Tuning an antibody Fv against an excisionase family protein

The starting design was an antibody Fv, made of heavy chain (HC) and light chain (LC) variable domains, modelled against an excisionase family DNA binding protein from Prosthecobacter. Every structure and every judgment about binding here was predicted by computer, not measured.

Target sequence: MPTTDHPIVPTQSDVLLAQKSYRILGKLSEGRDAPMGIKIGGQEVEIPGVLCGILFDALAKVAEGKGVALKSIEEEVSPQEAAELLNVSRPFAARLFDEGAFPSRKVGSHRRALASEVIAYKEREKQARLKALEELAAYDQSLNLGIQ

Starting design: VH: QVQLTESGPGLVAPSQSLSITCTVSGFSLTIVAMHWVRQPPGKGLEWLVVIWGYDGTSYNSALKSRLSISKDNSKSQVFLKMNSLQTDDTAMYYCARKSAMDYWGQGTTLTVSS VL: DIELTQSPATLSVTPGDSVSLSCRASQSVDDNLHWYQQKSHESPRLLIKYISELESGIPSRFSGSGSGTDFTLSINSVETEDFGMYFCQQSDDSSYTFGGGTKLEIK

Folding the sequences together gives this model.
Amino acid sequence: MPTTDHPIVPTQSDVLLAQKSYRILGKLSEGRDAPMGIKIGGQEVEIPGVLCGILFDALAKVAEGKGVALKSIEEEVSPQEAAELLNVSRPFAARLFDEGAFPSRKVGSHRRALASEVIAYKEREKQARLKALEELAAYDQSLNLGIQ
Amino acid sequence: QVQLTESGPGLVAPSQSLSITCTVSGFSLTIVAMHWVRQPPGKGLEWLVVIWGYDGTSYNSALKSRLSISKDNSKSQVFLKMNSLQTDDTAMYYCARKSAMDYWGQGTTLTVSS
Amino acid sequence: DIELTQSPATLSVTPGDSVSLSCRASQSVDDNLHWYQQKSHESPRLLIKYISELESGIPSRFSGSGSGTDFTLSINSVETEDFGMYFCQQSDDSSYTFGGGTKLEIK
Repeated sequence: MPTTDHPIVPTQSDVLLAQKSYRILGKLSEGRDAPMGIKIGGQEVEIPGVLCGILFDALAKVAEGKGVALKSIEEEVSPQEAAELLNVSRPFAARLFDEGAFPSRKVGSHRRALASEVIAYKEREKQARLKALEELAAYDQSLNLGIQ
Repeated sequence: QVQLTESGPGLVAPSQSLSITCTVSGFSLTIVAMHWVRQPPGKGLEWLVVIWGYDGTSYNSALKSRLSISKDNSKSQVFLKMNSLQTDDTAMYYCARKSAMDYWGQGTTLTVSS
Repeated sequence: DIELTQSPATLSVTPGDSVSLSCRASQSVDDNLHWYQQKSHESPRLLIKYISELESGIPSRFSGSGSGTDFTLSINSVETEDFGMYFCQQSDDSSYTFGGGTKLEIK
């Protein structure tokens, strides 16, 4: 199976086709994560709903002229690639590798970590942020309502 | 400055459980990995477990069924629990940080004796 | 688990000698091999990380070399404070292991 671990940069014709395809699929789809069938050479193939959501997201981005890439969660990433996944600076990502925010190792001078572990770190940080916001909202509400 | 300090019960009877604490300062447990390592008297070092900054863990496979690690990031404390202690669990217990363990505590001695 | 075998178990030398300590891994650990010194009644001290990176504050008479499965810690002109235990450790797999150690003692 081909992989797209390099970014796909859309041509103008790709953008136009993605816009059309996104609009058409939105009208025909039973939901963004619903399975869909495709027909190739007279044979029907059902696409799992979890992949249909990825397809919709990719079409939306290409329709906006944005590049896309696909990474397996079993693939290893560099600090630069982790920075992109985490939406942080490369120096900050490199610190996370060196300090042990998630499991990592070296091959030569190159740091590596599983993409799944970097994503797990991202999810932990998201949950910690959500918990902090919930605590702040609860405190504000107790001030407004008085504690019974 | 970086500091690591272990504290524990010292003497425990066989079949009981160990609970020991590593208190740290000078760095954040939300980022820095922490390890437990033990050393029986007159013997080598045995790695027990790691807890990563993101709270994931990995255990020594031979001891995994008896070990539990946790931490409290806000108190800067890492906790080790070991169940079903036997006399051969008698050792010095150290905490250490990072994959190449650049800082170690002074250790706390556990004696398992009837 | 990755087994680390250190040899010799004991190495007797006179101060001023140059020595080499061996660590062999049961499978490749790439560059994730570290060396520690432990003196009597002390905690281990990191000497060398990632095969050959000298830790800050460690004398330059210590050096590390090797690759993959075979690693060497070298001490050029042993000093009296260098006597003690030496351990290798791998961090390639998330299940870490230490070698059995080499005792460096005065002849």

Residues marked HC or LC belong to the antibody and are numbered sequentially along each chain. Unmarked residues belong to the target.

The heavy chain sat where a target helix ends at Glu99 and runs into a loop. HC Ile31, HC Ala33, HC Gly53 and HC Tyr54 formed backbone hydrogen bonds along Glu99, Gly100 and Ala101, while HC Trp52 rested against Gly100, Phe102 and Pro103. HC Tyr54 also reached a second helix, which carries Glu117, Tyr121 and Arg124. Salt bridges joined HC Lys98 to Glu99 and HC Asp55 to Arg124. The light chain covered the strand from Arg105 to Val107, meeting its positive charges with LC Asp30, LC Glu53 and LC Asp92.

Each new design was built on, and compared with, the best so far, called the template.

1. HC V32T ranked better than the starting design. The valine in CDR-H1 had only pressed against Glu99. Threonine is nearly the same shape but carries a hydroxyl, which hydrogen-bonded to that glutamate, and HC Ala33 gained a backbone bond to Gly100. A polar partner probably suited the carboxylate more than a methyl group did. This became the template.

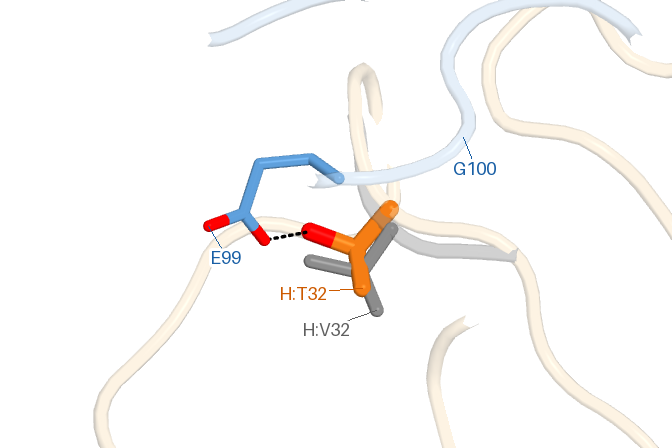
HC V32T near Glu99 and Gly100, with the old side chain gray, the new one orange and target residues blue. The close-ups each come from a single predicted structure, whose polar contacts are dashed; the text counts only contacts that most of the models share.

2. HC I31T + G53T with LC D30G + Y50A ranked far worse, and no reliable complex emerged. In the template, HC Ile31 lay against Arg95, Leu96 and Glu99, HC Gly53 bonded to the loop backbone, LC Asp30 paired with Arg105 and LC Tyr50 leaned on Lys106. Three side chains shrank and a snugly placed glycine grew, so blame could not be assigned.

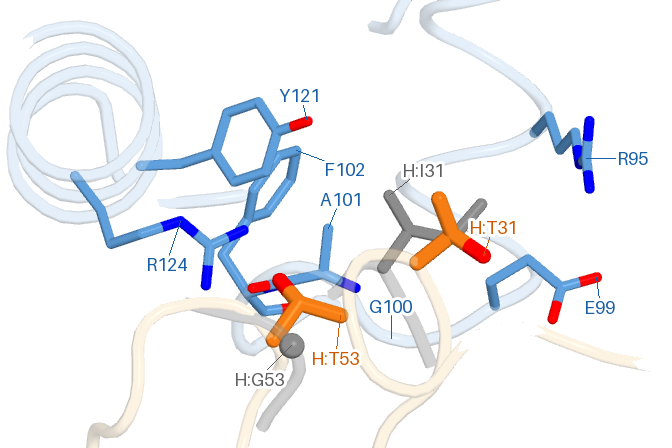
HC I31T + G53T overlaid on the template's pose, near Arg95, Gly100, Ala101 and Arg124.

3. HC G53D + LC N32D was far inferior by the score, with no dependable binding position. Glycine's lack of a side chain plausibly let CDR-H2 come close enough to bond with Gly100 and Ala101. LC Asn32 had hydrogen-bonded to the Lys106 backbone, and aspartate lacks its donor amide group. Either change could have done the damage.

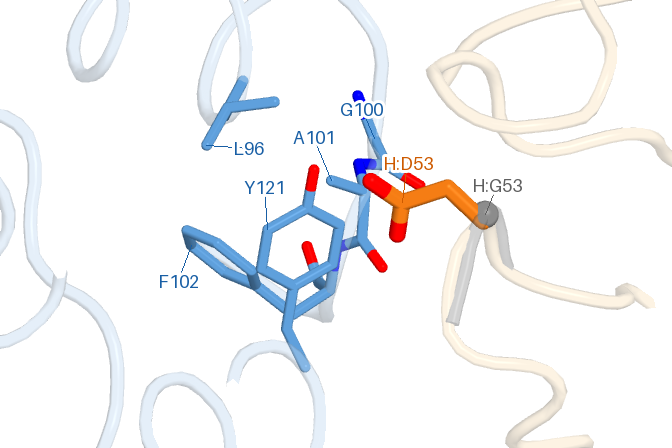
HC G53D placed on the template's pose, beside Leu96, Gly100, Ala101 and Phe102.

4. LC Y50L was expected to be a weaker binder. Leucine still touched Lys106, though a flat aromatic ring may make a better bed for lysine's long carbon chain. Across the interface, HC Thr30 and HC Gly53 lost their hydrogen bonds to Arg124, hinting at a shift in the whole pose.

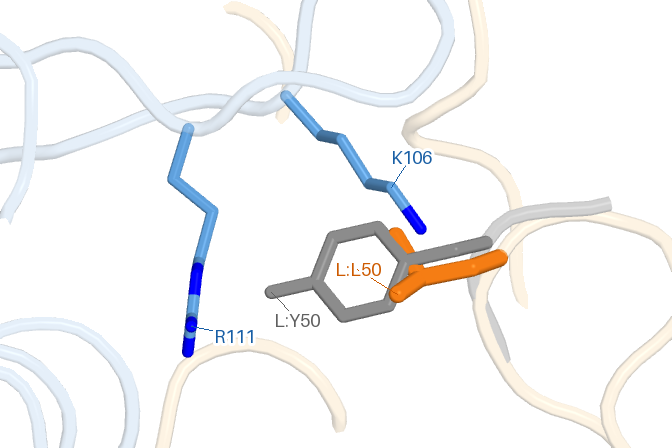
LC Y50L with Lys106 and Arg111.

5. HC Y54N + D55G ranked about the same, so the template stayed. Asparagine gave up the tyrosine's contacts with Pro103 and Ala120, but kept the backbone bond to Ala101 and hydrogen-bonded to Glu117 and Arg124. Glycine removed the salt bridge to Arg124. New polar contacts may have offset the losses, and neither the ring nor the charge appeared indispensable in this pairing.

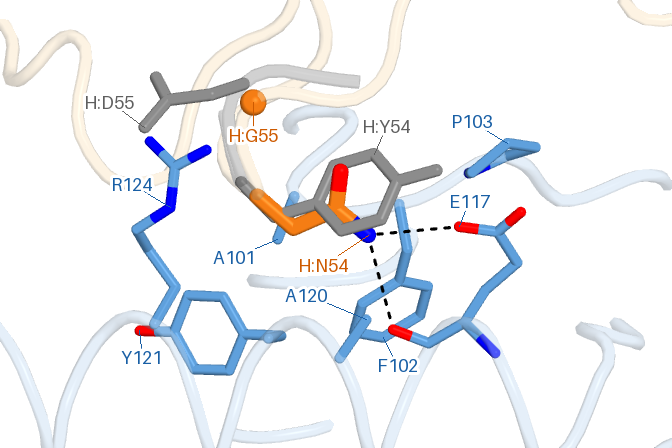
HC Y54N + D55G among Ala101, Phe102, Glu117, Tyr121 and Arg124.

6. HC G53W + LC E53Y ranked much worse and could not be placed on the target with confidence. The largest side chain replaced a glycine that had lain directly against the target loop, making crowding a likely cause. However, the LC mutation also removed a salt bridge to Lys106, and the effects were not separated.

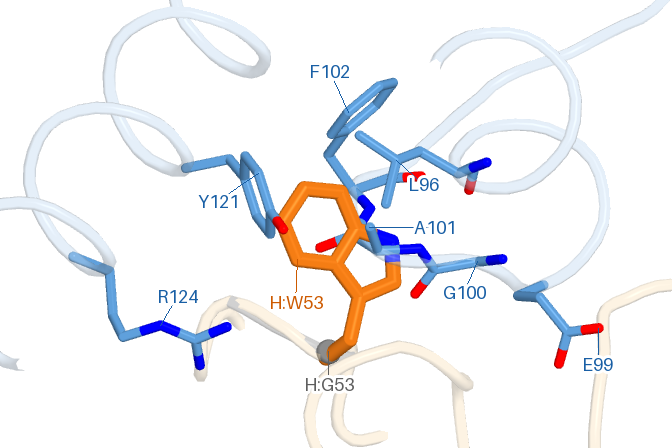
HC G53W superimposed on the template's pose, near Leu96, Gly100, Ala101 and Tyr121.

7. HC I31L + T32I was predicted to be a much weaker binder, again without a trustworthy pose. Isoleucine at HC 32 had no hydroxyl to offer Glu99, but neither had the original valine, which docked well enough. Its extra bulk, or leucine's different branching beside Leu96, may have upset the fit of CDR-H1.

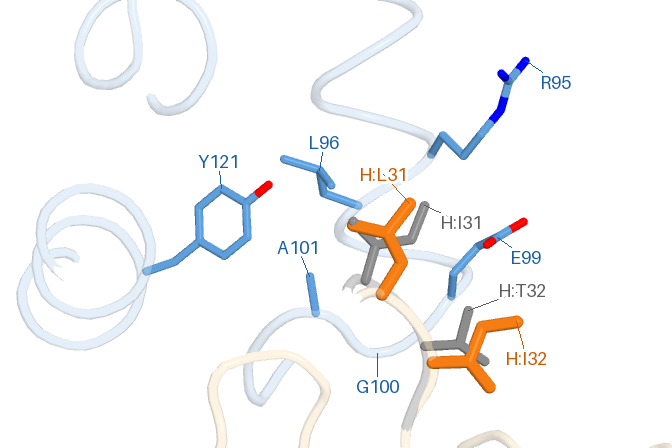
HC I31L + T32I near Arg95, Leu96, Glu99 and Ala101.

8. HC S99N + M101I with LC D92F + S95V was superior by the score. The serine in CDR-H3 had made no lasting contact, whereas the longer asparagine hydrogen-bonded to Ser104 and the Phe102 backbone. In CDR-L3, an aspartate that by now only grazed Arg105 gave way to a phenylalanine lying against it, although LC Asp30 lost its salt bridge to that arginine. Aromatic rings often pair well with arginine's flat, charged end. HC Ile101 and LC Val95 stayed clear of the target. No mutation could be credited alone, and all four entered the template.

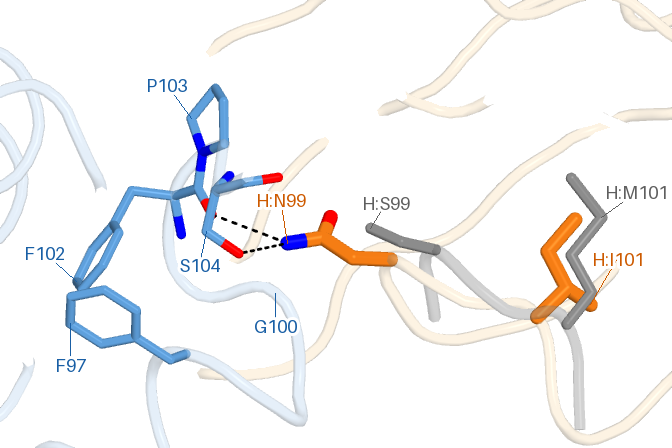
HC S99N + M101I with Phe97, Gly100, Phe102, Pro103 and Ser104.

9. HC M34V left the ranking essentially unchanged and was not kept. Neither methionine nor valine made steady contact with the target, and the loss of HC Ile31's contact with Glu99 carried no evident cost.

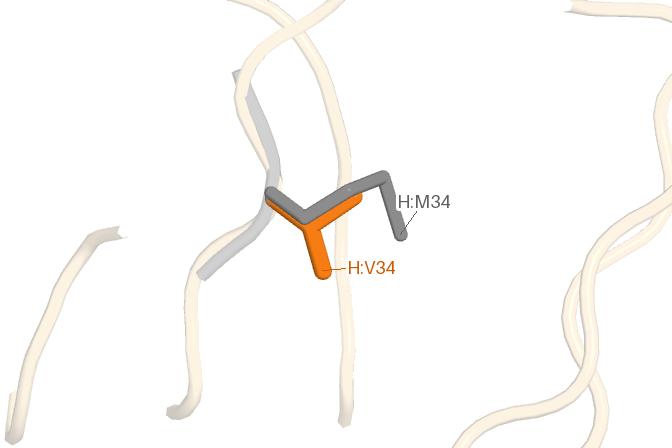
HC M34V, with no target residue close enough to draw.

10. HC A100V + LC F92W was expected to be a stronger binder. The broader tryptophan ring covered Val107 as well as Arg105, and its backbone hydrogen-bonded to the arginine. HC Val100, like the alanine before it, stayed off the target, but neighboring HC Asn99 traded its bond to Phe102 for bonds to the Asp98 and Ser104 backbones. Wider coverage of the strand and a reshaped CDR-H3 were both plausible explanations. The pair was carried forward as the template.

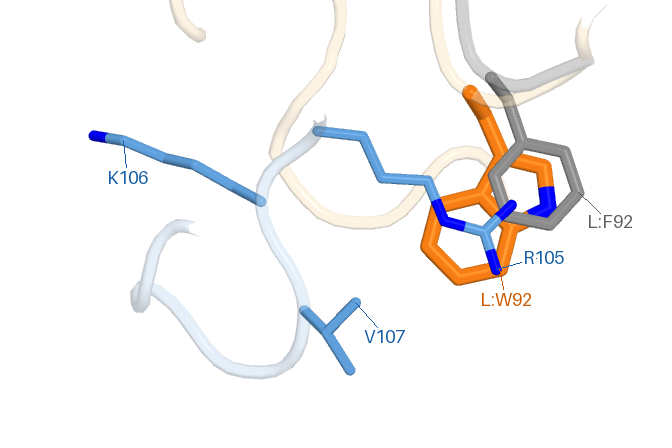
LC F92W beside Arg105, Lys106 and Val107.

11. HC Y54E + N99D with LC D30P + S91G ranked far worse. HC Glu54 kept the backbone bond to Ala101 but put a negative charge next to Glu117, formerly the tyrosine's hydrogen-bonding partner. HC Asp99 lost the asparagine's bonds and hovered near acidic Asp98 and Glu99. LC Pro30 let go of Val107 and Gly108, and LC Gly91 dropped a marginal contact with Arg105. Charge repulsion was a reasonable suspect, though it was not tested alone.

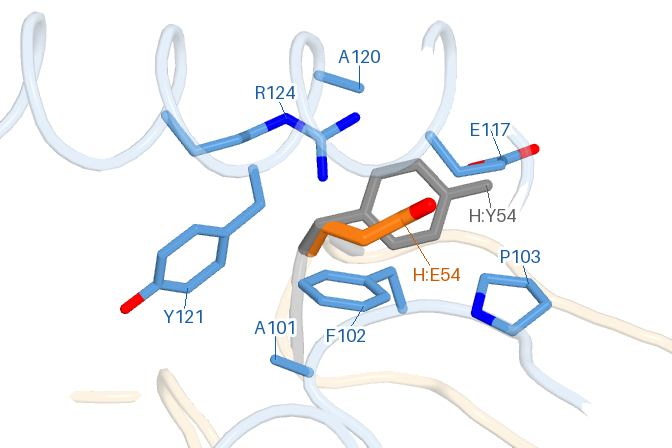
HC Y54E near Ala101, Phe102, Glu117, Tyr121 and Arg124.

12. HC Y54P was inferior by the score. Proline has no backbone NH to donate, and the bond to Ala101 disappeared, as did the contacts with Phe102, Pro103 and Glu117. Proline's own backbone bonded to Arg124, but HC Thr30, HC Gly53 and HC Asp55 lost their links to it. Since asparagine had been tolerated in design 5, the problem was probably a disturbed backbone more than a missing aromatic ring.

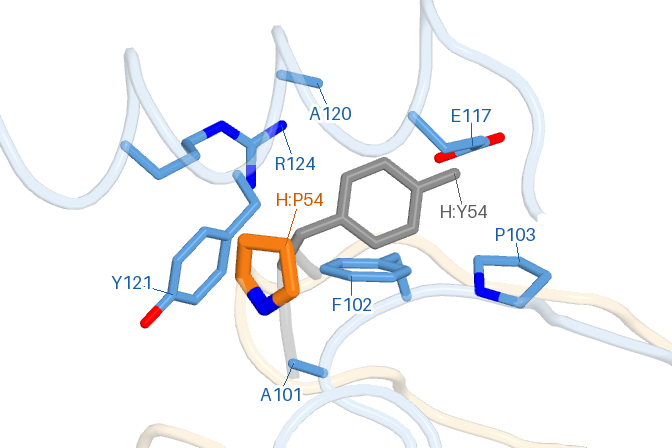
HC Y54P with Ala101, Phe102, Glu117, Tyr121 and Arg124.

13. HC T30Y + T32N + G53D with LC E53Y ranked much worse and yielded no convincing complex. The mutations altered both threonines that had bonded to Arg124 and Glu99, and removed the salt bridge to Lys106. This was also the fourth design to put a side chain on HC 53, and all four had lost a reliable pose, though each carried other mutations.

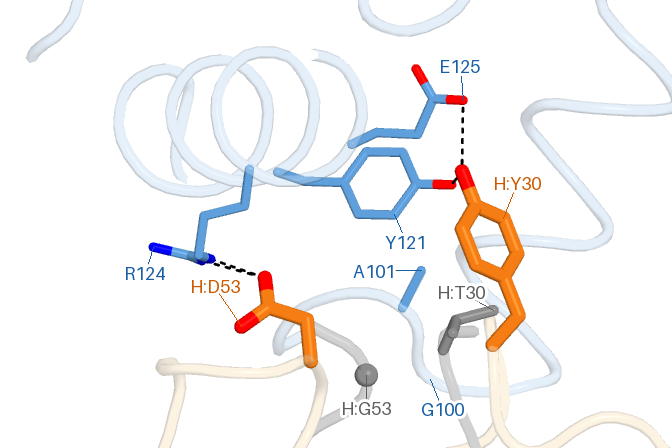
HC T30Y + G53D laid over the template's pose, near Gly100, Ala101, Arg124 and Glu125.

14. HC N99P scored on a par with the template and was not adopted. The asparagine's hydrogen bonds to Asp98 and Ser104 vanished, and proline instead nestled against Asp98, Glu99 and Gly100. Close packing apparently served as well as polar bonding here, a caution against crediting design 8 to those polar contacts.

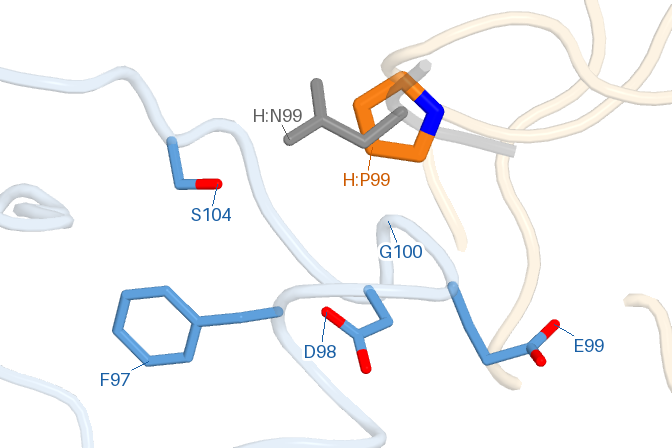
HC N99P beside Phe97, Asp98, Glu99, Gly100 and Ser104.

15. HC T30M + I31V with LC N32I + Y50F was expected to be a far weaker binder. HC Met30 reached Glu125 and Ala128 but lost the backbone bond to Arg124. The shorter HC Val31 held on to Leu96 and Ala101 while falling away from Glu99 and Tyr121. LC Ile32 lost the asparagine's hydrogen bond to the Lys106 backbone, although LC Phe50 still lay against that lysine. Losses on both chains may have added up.

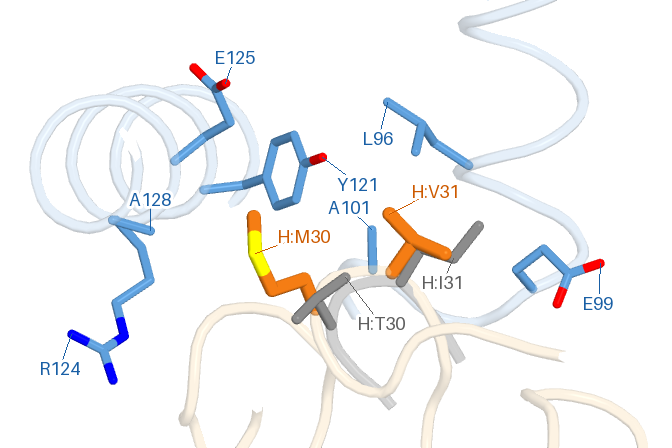
HC T30M + I31V among Leu96, Glu99, Tyr121, Arg124, Glu125 and Ala128.

16. LC D30G made no real difference to the ranking, and the template was retained. The aspartate had touched Val107 and hydrogen-bonded to the Gly108 backbone, while glycine made no lasting contact. These interactions at the rim seemed to be worth little, suggesting that design 2 had suffered mainly from its other mutations.

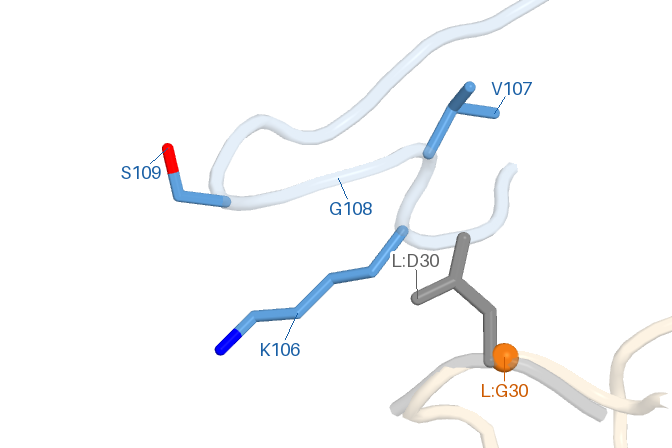
LC D30G near Lys106, Val107, Gly108 and Ser109.

17. HC T32L + A33K + Y54E with LC N32K was far inferior by the score, and its position on the target was uncertain. The mutations removed the hydroxyl that had bonded to Glu99 and put a long lysine where a small alanine had fitted against Gly100. On the template's pose, they would also set glutamate near Glu117 and lysine near Arg105 and Lys106. Crowding and repulsion could both have contributed.

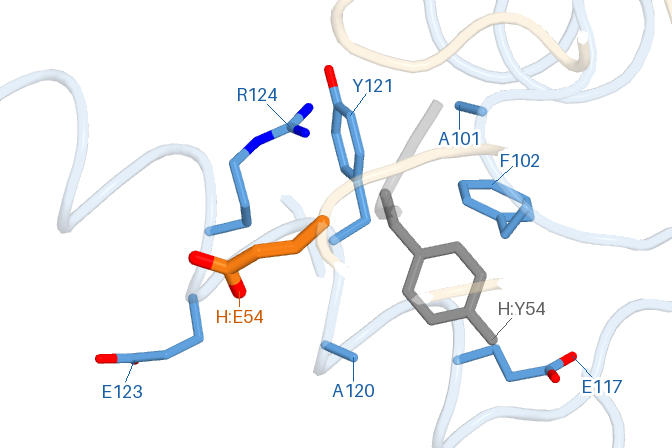
HC Y54E mapped onto the template's pose, near Glu117, Tyr121, Glu123 and Arg124.

Design 10 was the best overall. It ranked far better than the start and had a confidently predicted interface, carrying HC V32T + S99N + A100V + M101I and LC D92W + S95V.

Final design: VH: QVQLTESGPGLVAPSQSLSITCTVSGFSLTITAMHWVRQPPGKGLEWLVVIWGYDGTSYNSALKSRLSISKDNSKSQVFLKMNSLQTDDTAMYYCARKNVIDYWGQGTTLTVSS VL: DIELTQSPATLSVTPGDSVSLSCRASQSVDDNLHWYQQKSHESPRLLIKYISELESGIPSRFSGSGSGTDFTLSINSVETEDFGMYFCQQSWDSVYTFGGGTKLEIK

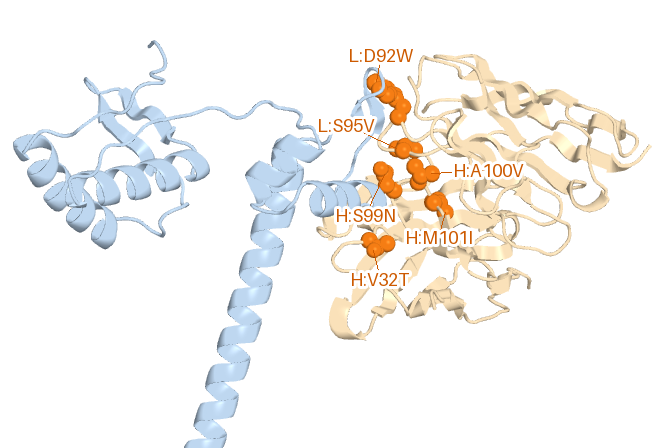
The whole final complex, with the target pale blue, the antibody pale orange and the side chains that differ from the start as orange spheres.

Against this target, the predictions favored close backbone pairing with Glu99, Gly100 and Ala101. That meant keeping glycine at HC 53 and alanine at HC 33, flanked by the packing of HC Ile31 and HC Trp52, although the evidence for the small residues came only from combined mutations. The clearest single gain was threonine at HC 32, whose hydroxyl joined HC Lys98 in engaging Glu99. HC 54 appeared to need an uncharged residue that could still bond to the Ala101 backbone, while HC 99 accepted either asparagine or proline.

Along the strand, the predictions favored aromatic rings against the long basic side chains: tryptophan at LC 92 for Arg105 and Val107, and tyrosine over leucine at LC 50 for Lys106. The best design also kept LC Asn32 and LC Glu53 as polar partners for Lys106, whereas LC 30 and HC 34 had room for change. The changes to avoid, going by these models, were bulk against the target loop, proline at HC 54, acidic residues facing Glu117 or the Asp98 and Glu99 pair, and positive charge beside Arg105 and Lys106.